# A nanobody against a gamma-glutamylcyclotransferase AIG2-like protein

We start with a 112-residue nanobody that sits against strands and nearby loops of its target, a gamma-glutamylcyclotransferase AIG2-like domain-containing protein from Alphaproteobacteria. Nothing here has been measured: the structures and all effects on binding are a model's predictions.

The target: MTGQGPEHRLATYGTLSPGESNFAQLADLQGTWSRGTVRGHRLPSGTGPAEGYPVFRADPSGPEVPVHLLYSPDLPTHWPRLDAFEGEGYRRAVIEVQTPDGPVLANIYLAA

The starting nanobody: EVQLVESGGGLVQAGGSLRLSCVASGITVSDSILAWYRQPPGNERDWVATIGPKATQYADSVKGRFTVSRDNAKNTLYLQMNSLEPEDTATYYCWDYKNRIWGQGTLVTVSS

Modelled complex:
């Protein structure tokens, strides 16, 4: 698992997370789930296309926000589908995620 | 305007070493998430390594042989390549995830 880049990791904080309403988008991907934190602000609702859904705004000097972290070798072939599912209210970016085993780099869906 | 300029490529014998540089302008390397990619002749770009403010990750194929680092005073990202193999022959690119900017690349040729 070590040595795989951020294209194999997704941090989630909203409806894509395990136990949440849209987890089906990720449930069949092979891999492992763990926990971590990211710095920034989780807002309970975005605007426009993201209205009513949580969004995240990264801020390296902001508070730590808990996330679920998926490692999956399947993710690279699914990014176009996941990007289309999230839509124009979100943009995908790379962020540092703090984990008990140290920081890693992962994709995350941010407020657009 | 963000620019990334790679240099240091050339012809090297198998088993040799080479250090590539990526000089950045318009961003601060110490605060950025940057990557090295490579494109072997006739193939797609492959991920090599990613470095963030605290995290560093490597592809399995280069782990233990390549080291990414930065010099903050020179705003430069480095790729130290040791124990080079002919399969490492490629054009090497640096990449800025935030601004989605590639450098122009530097060719590394490893002869047997």
């Amino acid at each position: 698992m070590t040595g795989q880049g951020p294209e194999h990791r997704l941090a989630t904080y909203g409806t894509l997370s395990p136990g949440e309403s849209n987890f089906a988008q990720l449930a069949d991907l092979q891999g492992t789930w763990s926990r971590g934190t990211v710095r920034g602000h989780r807002l309970p609702s975005g605007t426009g296309p993201a209205e009513g859904y949580p969004v995240f705004r990264a801020d390296p000097s902001g508070p730590e926000v808990p996330v679920h972290l998926l490692y999956s070798p399947d993710l690279p072939t699914h990014w176009p589908r996941l990007d289309a599912f999230e839509g124009e209210g979100y943009r995908r970016a790379v962020i540092e995620v703090q984990t008990p085993d140290g920081p890693v780099l992962a994709n995350i869906y941010l407020a657009a | 305007e963000v620019q990334l300029v790679e240099s240091g490529g050339g012809l090297v014998q198998a088993g040799g070493s080479l250090r590539l540089s990526c000089v950045a302008s318009g961003i601060t390397v110490s605060d950025s998430i940057l990557a090295w990619y490579r494109q072997p002749p006739g193939n797609e770009r492959d991920w090599v390594a990613t470095i963030g403010p605290k995290a560093t990750q490597y592809a399995d194929s280069v782990k233990g042989r390549f080291t990414v680092s930065r010099d903050n005073a020179k705003n430069t990202l480095y790729l130290q390549m040791n124990s080079l193999e002919p399969e490492d022959t490629a054009t090497y690119y640096c990449w800025d995830y935030k601004n989605r900017i590639w450098g122009q690349g530097t060719l590394v040729t490893v002869s047997s």

Residues are numbered sequentially along each chain, without an antibody numbering scheme.

Much of the contact comes from the nanobody's second binding loop, CDR2. Its P53, K54 and A55 gather around target E96, with K54 and A55 making backbone hydrogen bonds to it. A55 also lies along target P103, V104 and L105. Nearby, T50 rests against target P6 and L105, and Q57 hydrogen-bonds to the backbone of target Q4 and L105.

From CDR1, I33 meets a hydrophobic patch formed by target V94, I95 and L105. Framework residue W47 covers the target loop from G3 to P6. In CDR3, Y97 touches target P6 and V94, and R100 hydrogen-bonds to the backbone of target R92.

Each mutant is built on the best design so far and compared with it. Replacements are always in the nanobody, and target residues are labelled as such.

## T50→I and A59→T

The first mutant combines T50→I with A59→T, and it is a far poorer predicted binder than the start. In CDR2, T50 lies against target P6 and L105, while A59 only grazes target G3. The mutant cannot be placed reliably, so we have no new contacts to read. Isoleucine may be too bulky at position 50, but either replacement could be responsible. We keep the starting design.

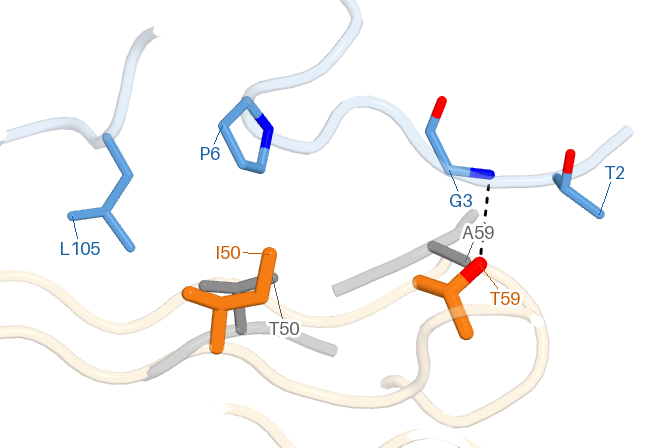
T50→I and A59→T, with old side chains in gray, new ones in orange, and target T2, G3, P6 and L105 in blue. Throughout, dashed lines are the polar contacts of just the one model drawn; the description keeps to bonds found in a majority of the models.

## I33→H

I33→H, in CDR1, ranks far lower. Isoleucine sits among target V94, I95 and L105, and with histidine there the model finds no convincing arrangement of the complex. The likely reason is that a flat, polar ring suits these aliphatic side chains poorly. I33 stays.

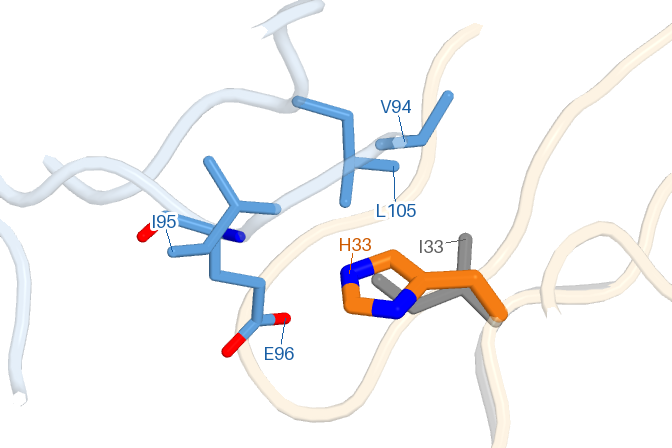
I33→H, with the mutant laid onto the earlier design's pose, beside target V94, I95, E96 and L105.

## I51→Y and Y58→K

Together, I51→Y and Y58→K are expected to hurt binding. Both CDR2 residues are marginal to the interface, with I51 brushing target L105 and Y58 brushing target G3. Even so, the mutant's position on the target is uncertain. Such light contacts do not explain the result, and we go on with the starting design.

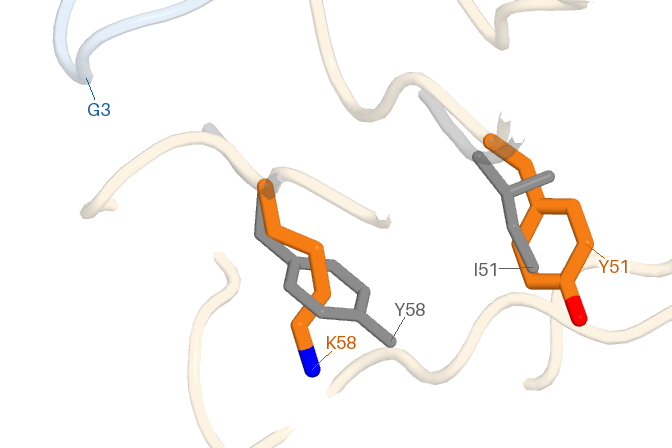
I51→Y and Y58→K, shown with target G3.

## K54→H

With K54→H, in CDR2, the nanobody is a better predicted binder. Lysine leans on target E96 and P103 and makes a backbone hydrogen bond to that glutamate. Histidine gives up the proline contact, keeps the backbone bond, and adds a side-chain hydrogen bond to target E96.

Lysine might seem the natural partner for a glutamate, but it forms no salt bridge in this model. The shorter, stiffer histidine probably holds a donor where the carboxylate can use it. This mutant becomes the best design so far.

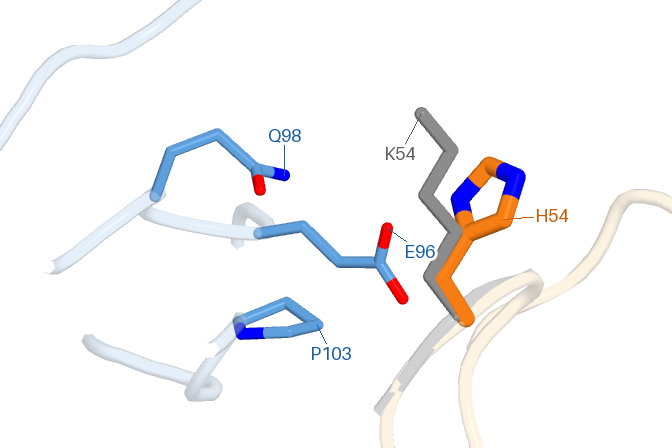
K54→H beside target E96, Q98 and P103.

## T50→D, P53→Y and K98→N

Adding T50→D, P53→Y and K98→N gives a mutant that ranks higher. In CDR2, D50 stays against target L105 but loses threonine's contact with target P6. Where proline only rests on target E96, Y53 also reaches target P60 and makes a backbone hydrogen bond to the glutamate, perhaps because it has the amide hydrogen that proline lacks. In CDR3, K98 has no lasting contact, whereas N98 hydrogen-bonds to the backbone of target V94.

Other contacts adjust. W47 leaves target P6, and Q57 trades its hold on target L105 for a hydrogen bond to target R9. We cannot divide the credit from this mutant alone, and all three replacements are carried forward.

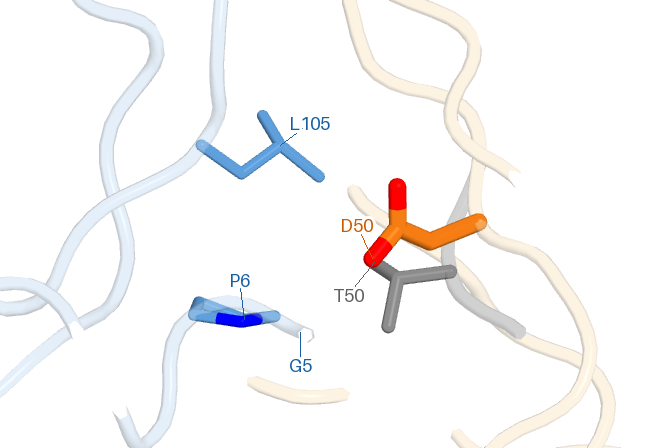
T50→D beside target G5, P6 and L105.

## A55→V and Q57→E

The CDR2 pair A55→V and Q57→E is expected to help. Valine keeps alanine's backbone hydrogen bond to target E96 and its contacts along target P103, V104 and L105, while offering more nonpolar surface. At position 57, glutamine's hydrogen bond to target R9 becomes a salt bridge. E57 also moves its contact from target V104 to target L105 and hydrogen-bonds to that leucine's backbone.

Both charge pairing and a snugger fit are plausible contributors. The best design so far now includes V55 and E57.

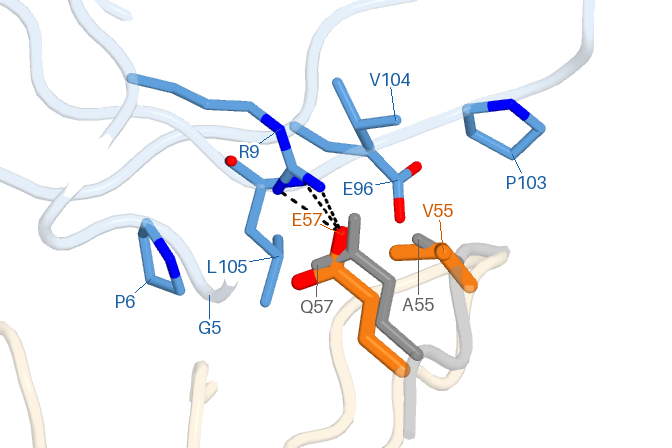
A55→V and Q57→E, with target residues including R9, E96, P103, V104 and L105.

## G52→S

G52→S leaves the ranking about where it is. This CDR2 glycine skims target E96 and L105, whereas serine presses against the glutamate and hydrogen-bonds to it. Meanwhile, E57 loses its packing against target L105. Another bond may be worth little to a residue that is already well partnered. We keep the glycine.

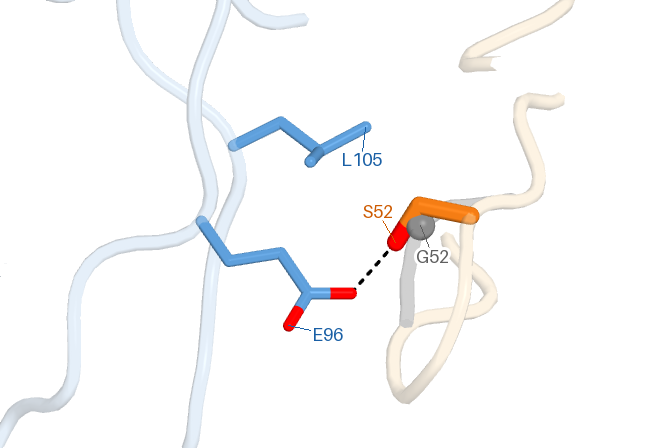
G52→S beside target E96 and L105.

## I51→M and E57→I

The mutant carrying I51→M and E57→I ranks far lower. M51 loses isoleucine's faint touch on target L105. I57 merely rests against target V104, without glutamate's salt bridge to target R9 or its hydrogen bond to the backbone of target L105.

The whole nanobody shifts. Y97 gains contact with target L105, but packing is lost between W47 and target G5, H54 and target E96, and V55 and target L105. Removing a polar anchor is a reasonable explanation, although methionine may share the blame. Neither replacement is kept.

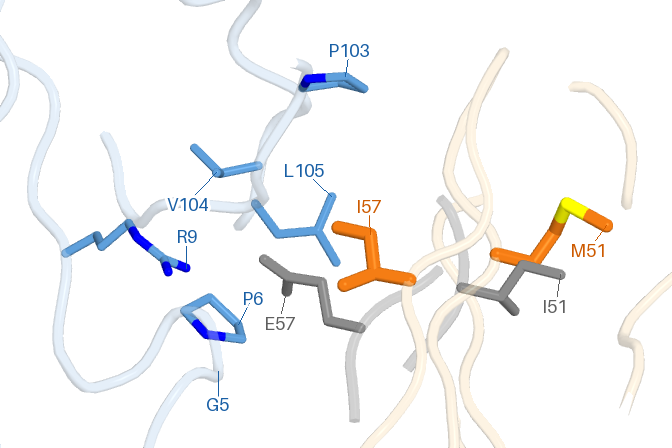
E57→I and I51→M, with target residues including R9, P103, V104 and L105.

## I33→L and Y53→N

Predicted binding is essentially unchanged by I33→L with Y53→N. In CDR1, leucine meets target V94, I95 and L105 just as isoleucine does, which suggests that this patch accepts more than one aliphatic shape. In CDR2, asparagine loses tyrosine's packing against target P60 and E96 but preserves the backbone hydrogen bond. Elsewhere, Y97 picks up target L105, and E57's packing moves from that leucine to target V104. The best design so far stands.

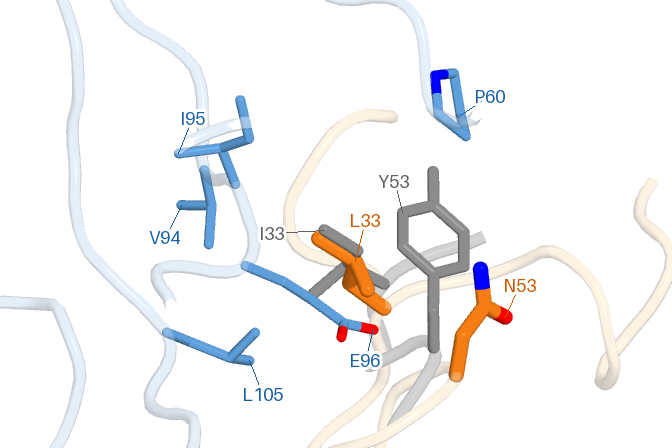
I33→L and Y53→N, with target P60, V94, I95, E96 and L105.

## D50→G and V55→I

Combining D50→G and V55→I in CDR2 makes a poorer predicted binder. Glycine retains only a trace of aspartate's contact with target L105. I55 still touches target E96, P103 and V104, but loses valine's contact with target L105 and its backbone hydrogen bond to target E96.

W47 gains target P6 and E57 gains target V104, evidently without making up the difference. Glycine may leave a gap, or the larger isoleucine may push the backbone out of line. We retain D50 and V55.

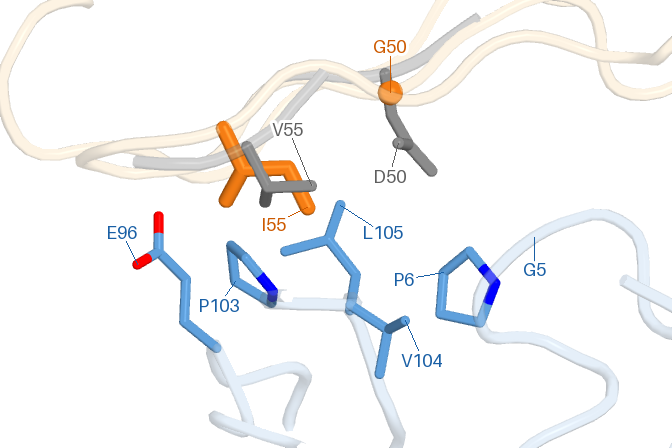
V55→I and D50→G, with target residues including P6, E96, P103, V104 and L105.

## N98→T

On its own, N98→T is expected to hurt. Asparagine links CDR3 to the backbone of target V94 through a hydrogen bond, while threonine makes no persistent contact. E57 also loses its packing against target L105. Threonine is polar too, but its hydroxyl lies closer to the main chain and probably cannot span the gap. N98 remains.

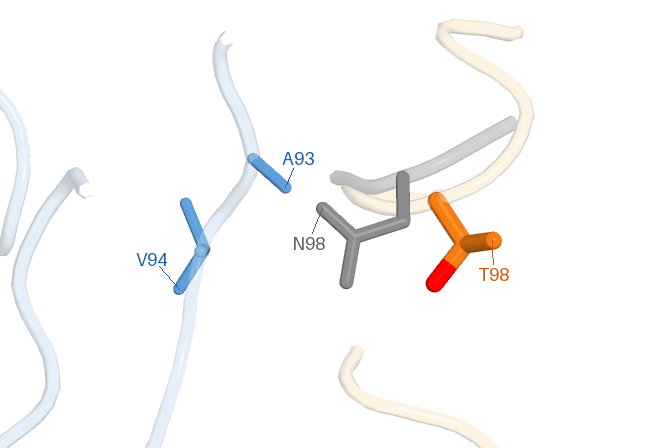
N98→T beside target A93 and V94.

## H54→N

The H54→N mutant ranks about level with the best design so far. Asparagine keeps the backbone hydrogen bond from CDR2 to target E96, but lacks histidine's side-chain bond and packing there.

This qualifies our reading of K54→H, since the side-chain bond now seems dispensable. Perhaps the position simply prefers a compact polar residue to a long, flexible lysine. We continue with histidine.

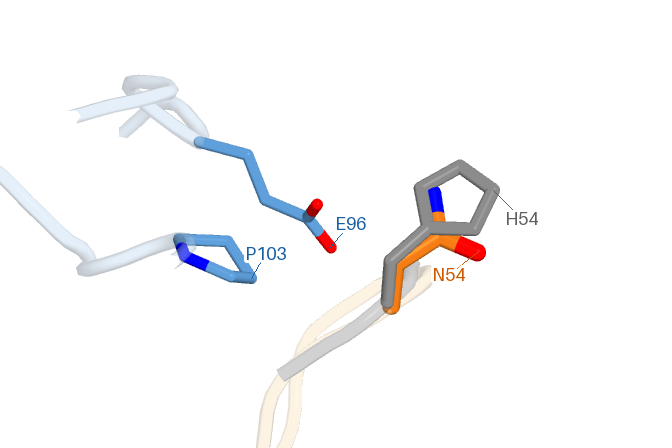
H54→N beside target E96 and P103.

## I51→H, G52→L and N98→Y

With I51→H, G52→L and N98→Y, we get a far poorer predicted binder. Beforehand, I51 and G52 lightly touch target L105, G52 also grazes target E96, and N98 bonds to the backbone of target V94. Afterward, there is no trustworthy placement to inspect. Leucine might crowd CDR2, and tyrosine is unlikely to reproduce asparagine's bond, but the causes cannot be separated. All three replacements are dropped.

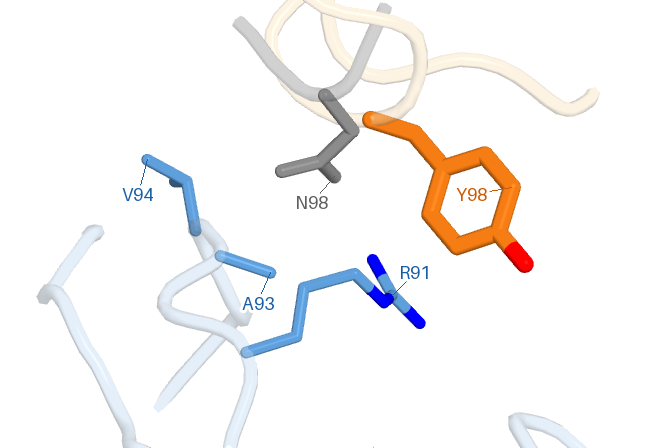
N98→Y beside target R91, A93 and V94.

## Y53→L

Y53→L makes little difference to predicted binding. Leucine keeps tyrosine's contact with target P60 and the backbone hydrogen bond to target E96, losing only the packing against that glutamate. This CDR2 position appears not to need an aromatic ring. With nothing gained, Y53 stays.

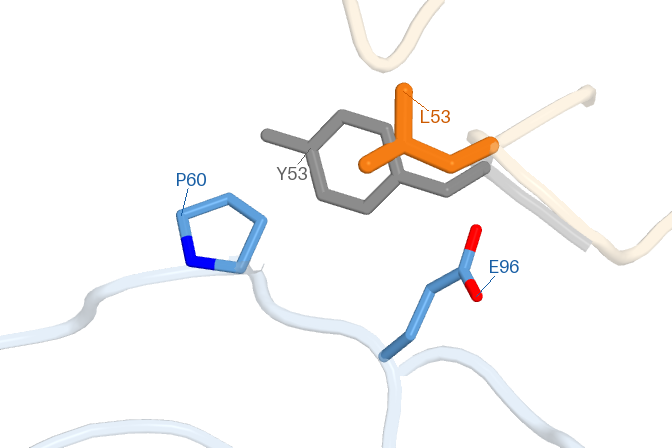
Y53→L beside target P60 and E96.

## I51→Y

Made alone this time, I51→Y ranks lower. Isoleucine's glancing contact with target L105 disappears, and tyrosine finds no stable partner on the target. E57 loses its packing against target L105, but that also happens in mutants that rank level, so the contacts explain little. I51 may instead support the shape of CDR2 from within the nanobody, and we keep it.

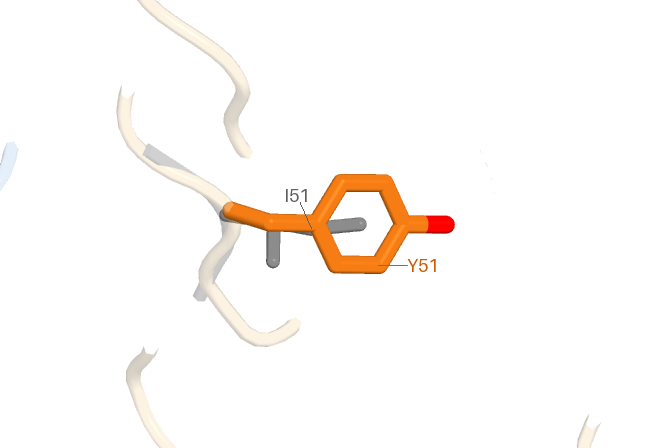
I51→Y, with no target residue close enough to be drawn.

## N98→F

N98→F, in CDR3, yields a poorer predicted binder. Phenylalanine lies against target R91, but its side chain cannot make asparagine's hydrogen bond to the backbone of target V94. A small polar residue and a large aromatic one have now each lost that bond and ranked lower, which suggests that the bond matters. Asparagine is retained.

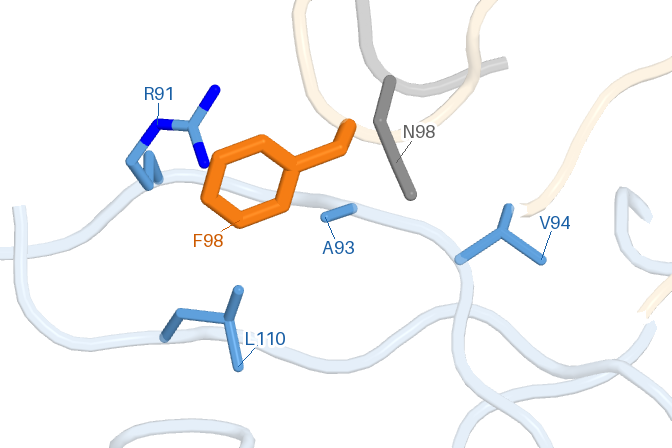
N98→F, with target R91, A93, V94 and L110.

## Y53→R and Y97→F

Pairing Y53→R with Y97→F is expected neither to help nor to hurt appreciably. In CDR2, arginine keeps the contact with target P60 and the backbone bond to target E96, though not the packing against it. In CDR3, phenylalanine covers target P6 and V94 as tyrosine does, so the hydroxyl seems unnecessary. E57 again loses its packing against target L105. Neither replacement is adopted.

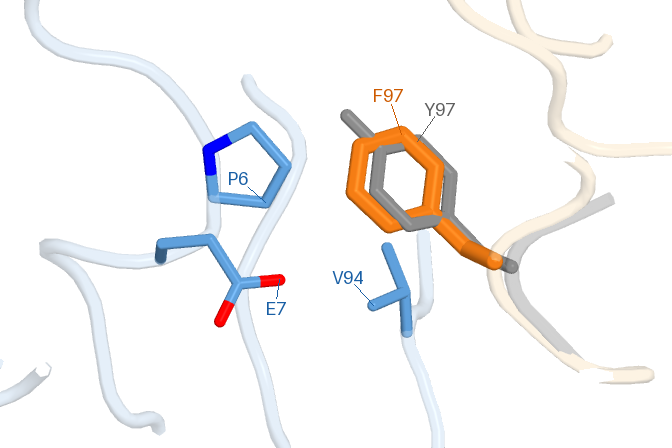
Y97→F beside target P6, E7 and V94.

## T50→D, P53→Y, K54→H, A55→V, Q57→E and K98→N together

The best design overall carries these six replacements. It is a far better predicted binder than the start, and its interface is modelled with confidence.

Its sequence: EVQLVESGGGLVQAGGSLRLSCVASGITVSDSILAWYRQPPGNERDWVADIGYHVTEYADSVKGRFTVSRDNAKNTLYLQMNSLEPEDTATYYCWDYNNRIWGQGTLVTVSS

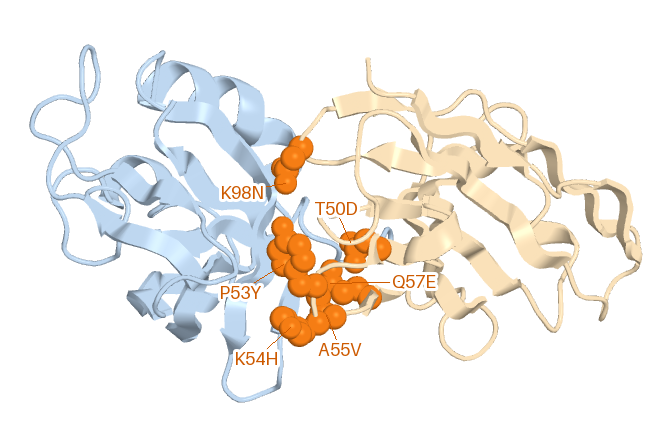
The whole final complex, with the target in pale blue, the nanobody in pale orange, and side chains that differ from the start as orange spheres.

## What this target wants from a binder

The predictions favor a CDR2 that makes backbone hydrogen bonds to target E96 from positions 53 to 55. Position 53 accepts varied side chains, with tyrosine, leucine, asparagine and arginine all keeping a bond that proline lacks. Position 54 suits histidine or asparagine, and valine fits at 55 along target P103 to L105. Extra side-chain bonds to target E96 do not reliably help.

Around that core, they favor glutamate at 57, paired with target R9, and asparagine at 98, reaching the backbone of target V94. The nonpolar surface calls for isoleucine or leucine at 33 and is served by either tyrosine or phenylalanine at 97. D50 rests against target L105, though its contribution is never isolated. Two contacts remain untested: W47 covers target G3 to G5, and R100 ends up near the like charge of target R92.

The predictions argue against histidine at 33, against threonine or an aromatic residue at 98, and against replacing I51, despite its slight contact with the target. Less certainly, because the evidence comes from combined replacements, they also disfavor a hydrophobic residue at 57, isoleucine or glycine at 50, leucine at 52, and going from valine to isoleucine at 55.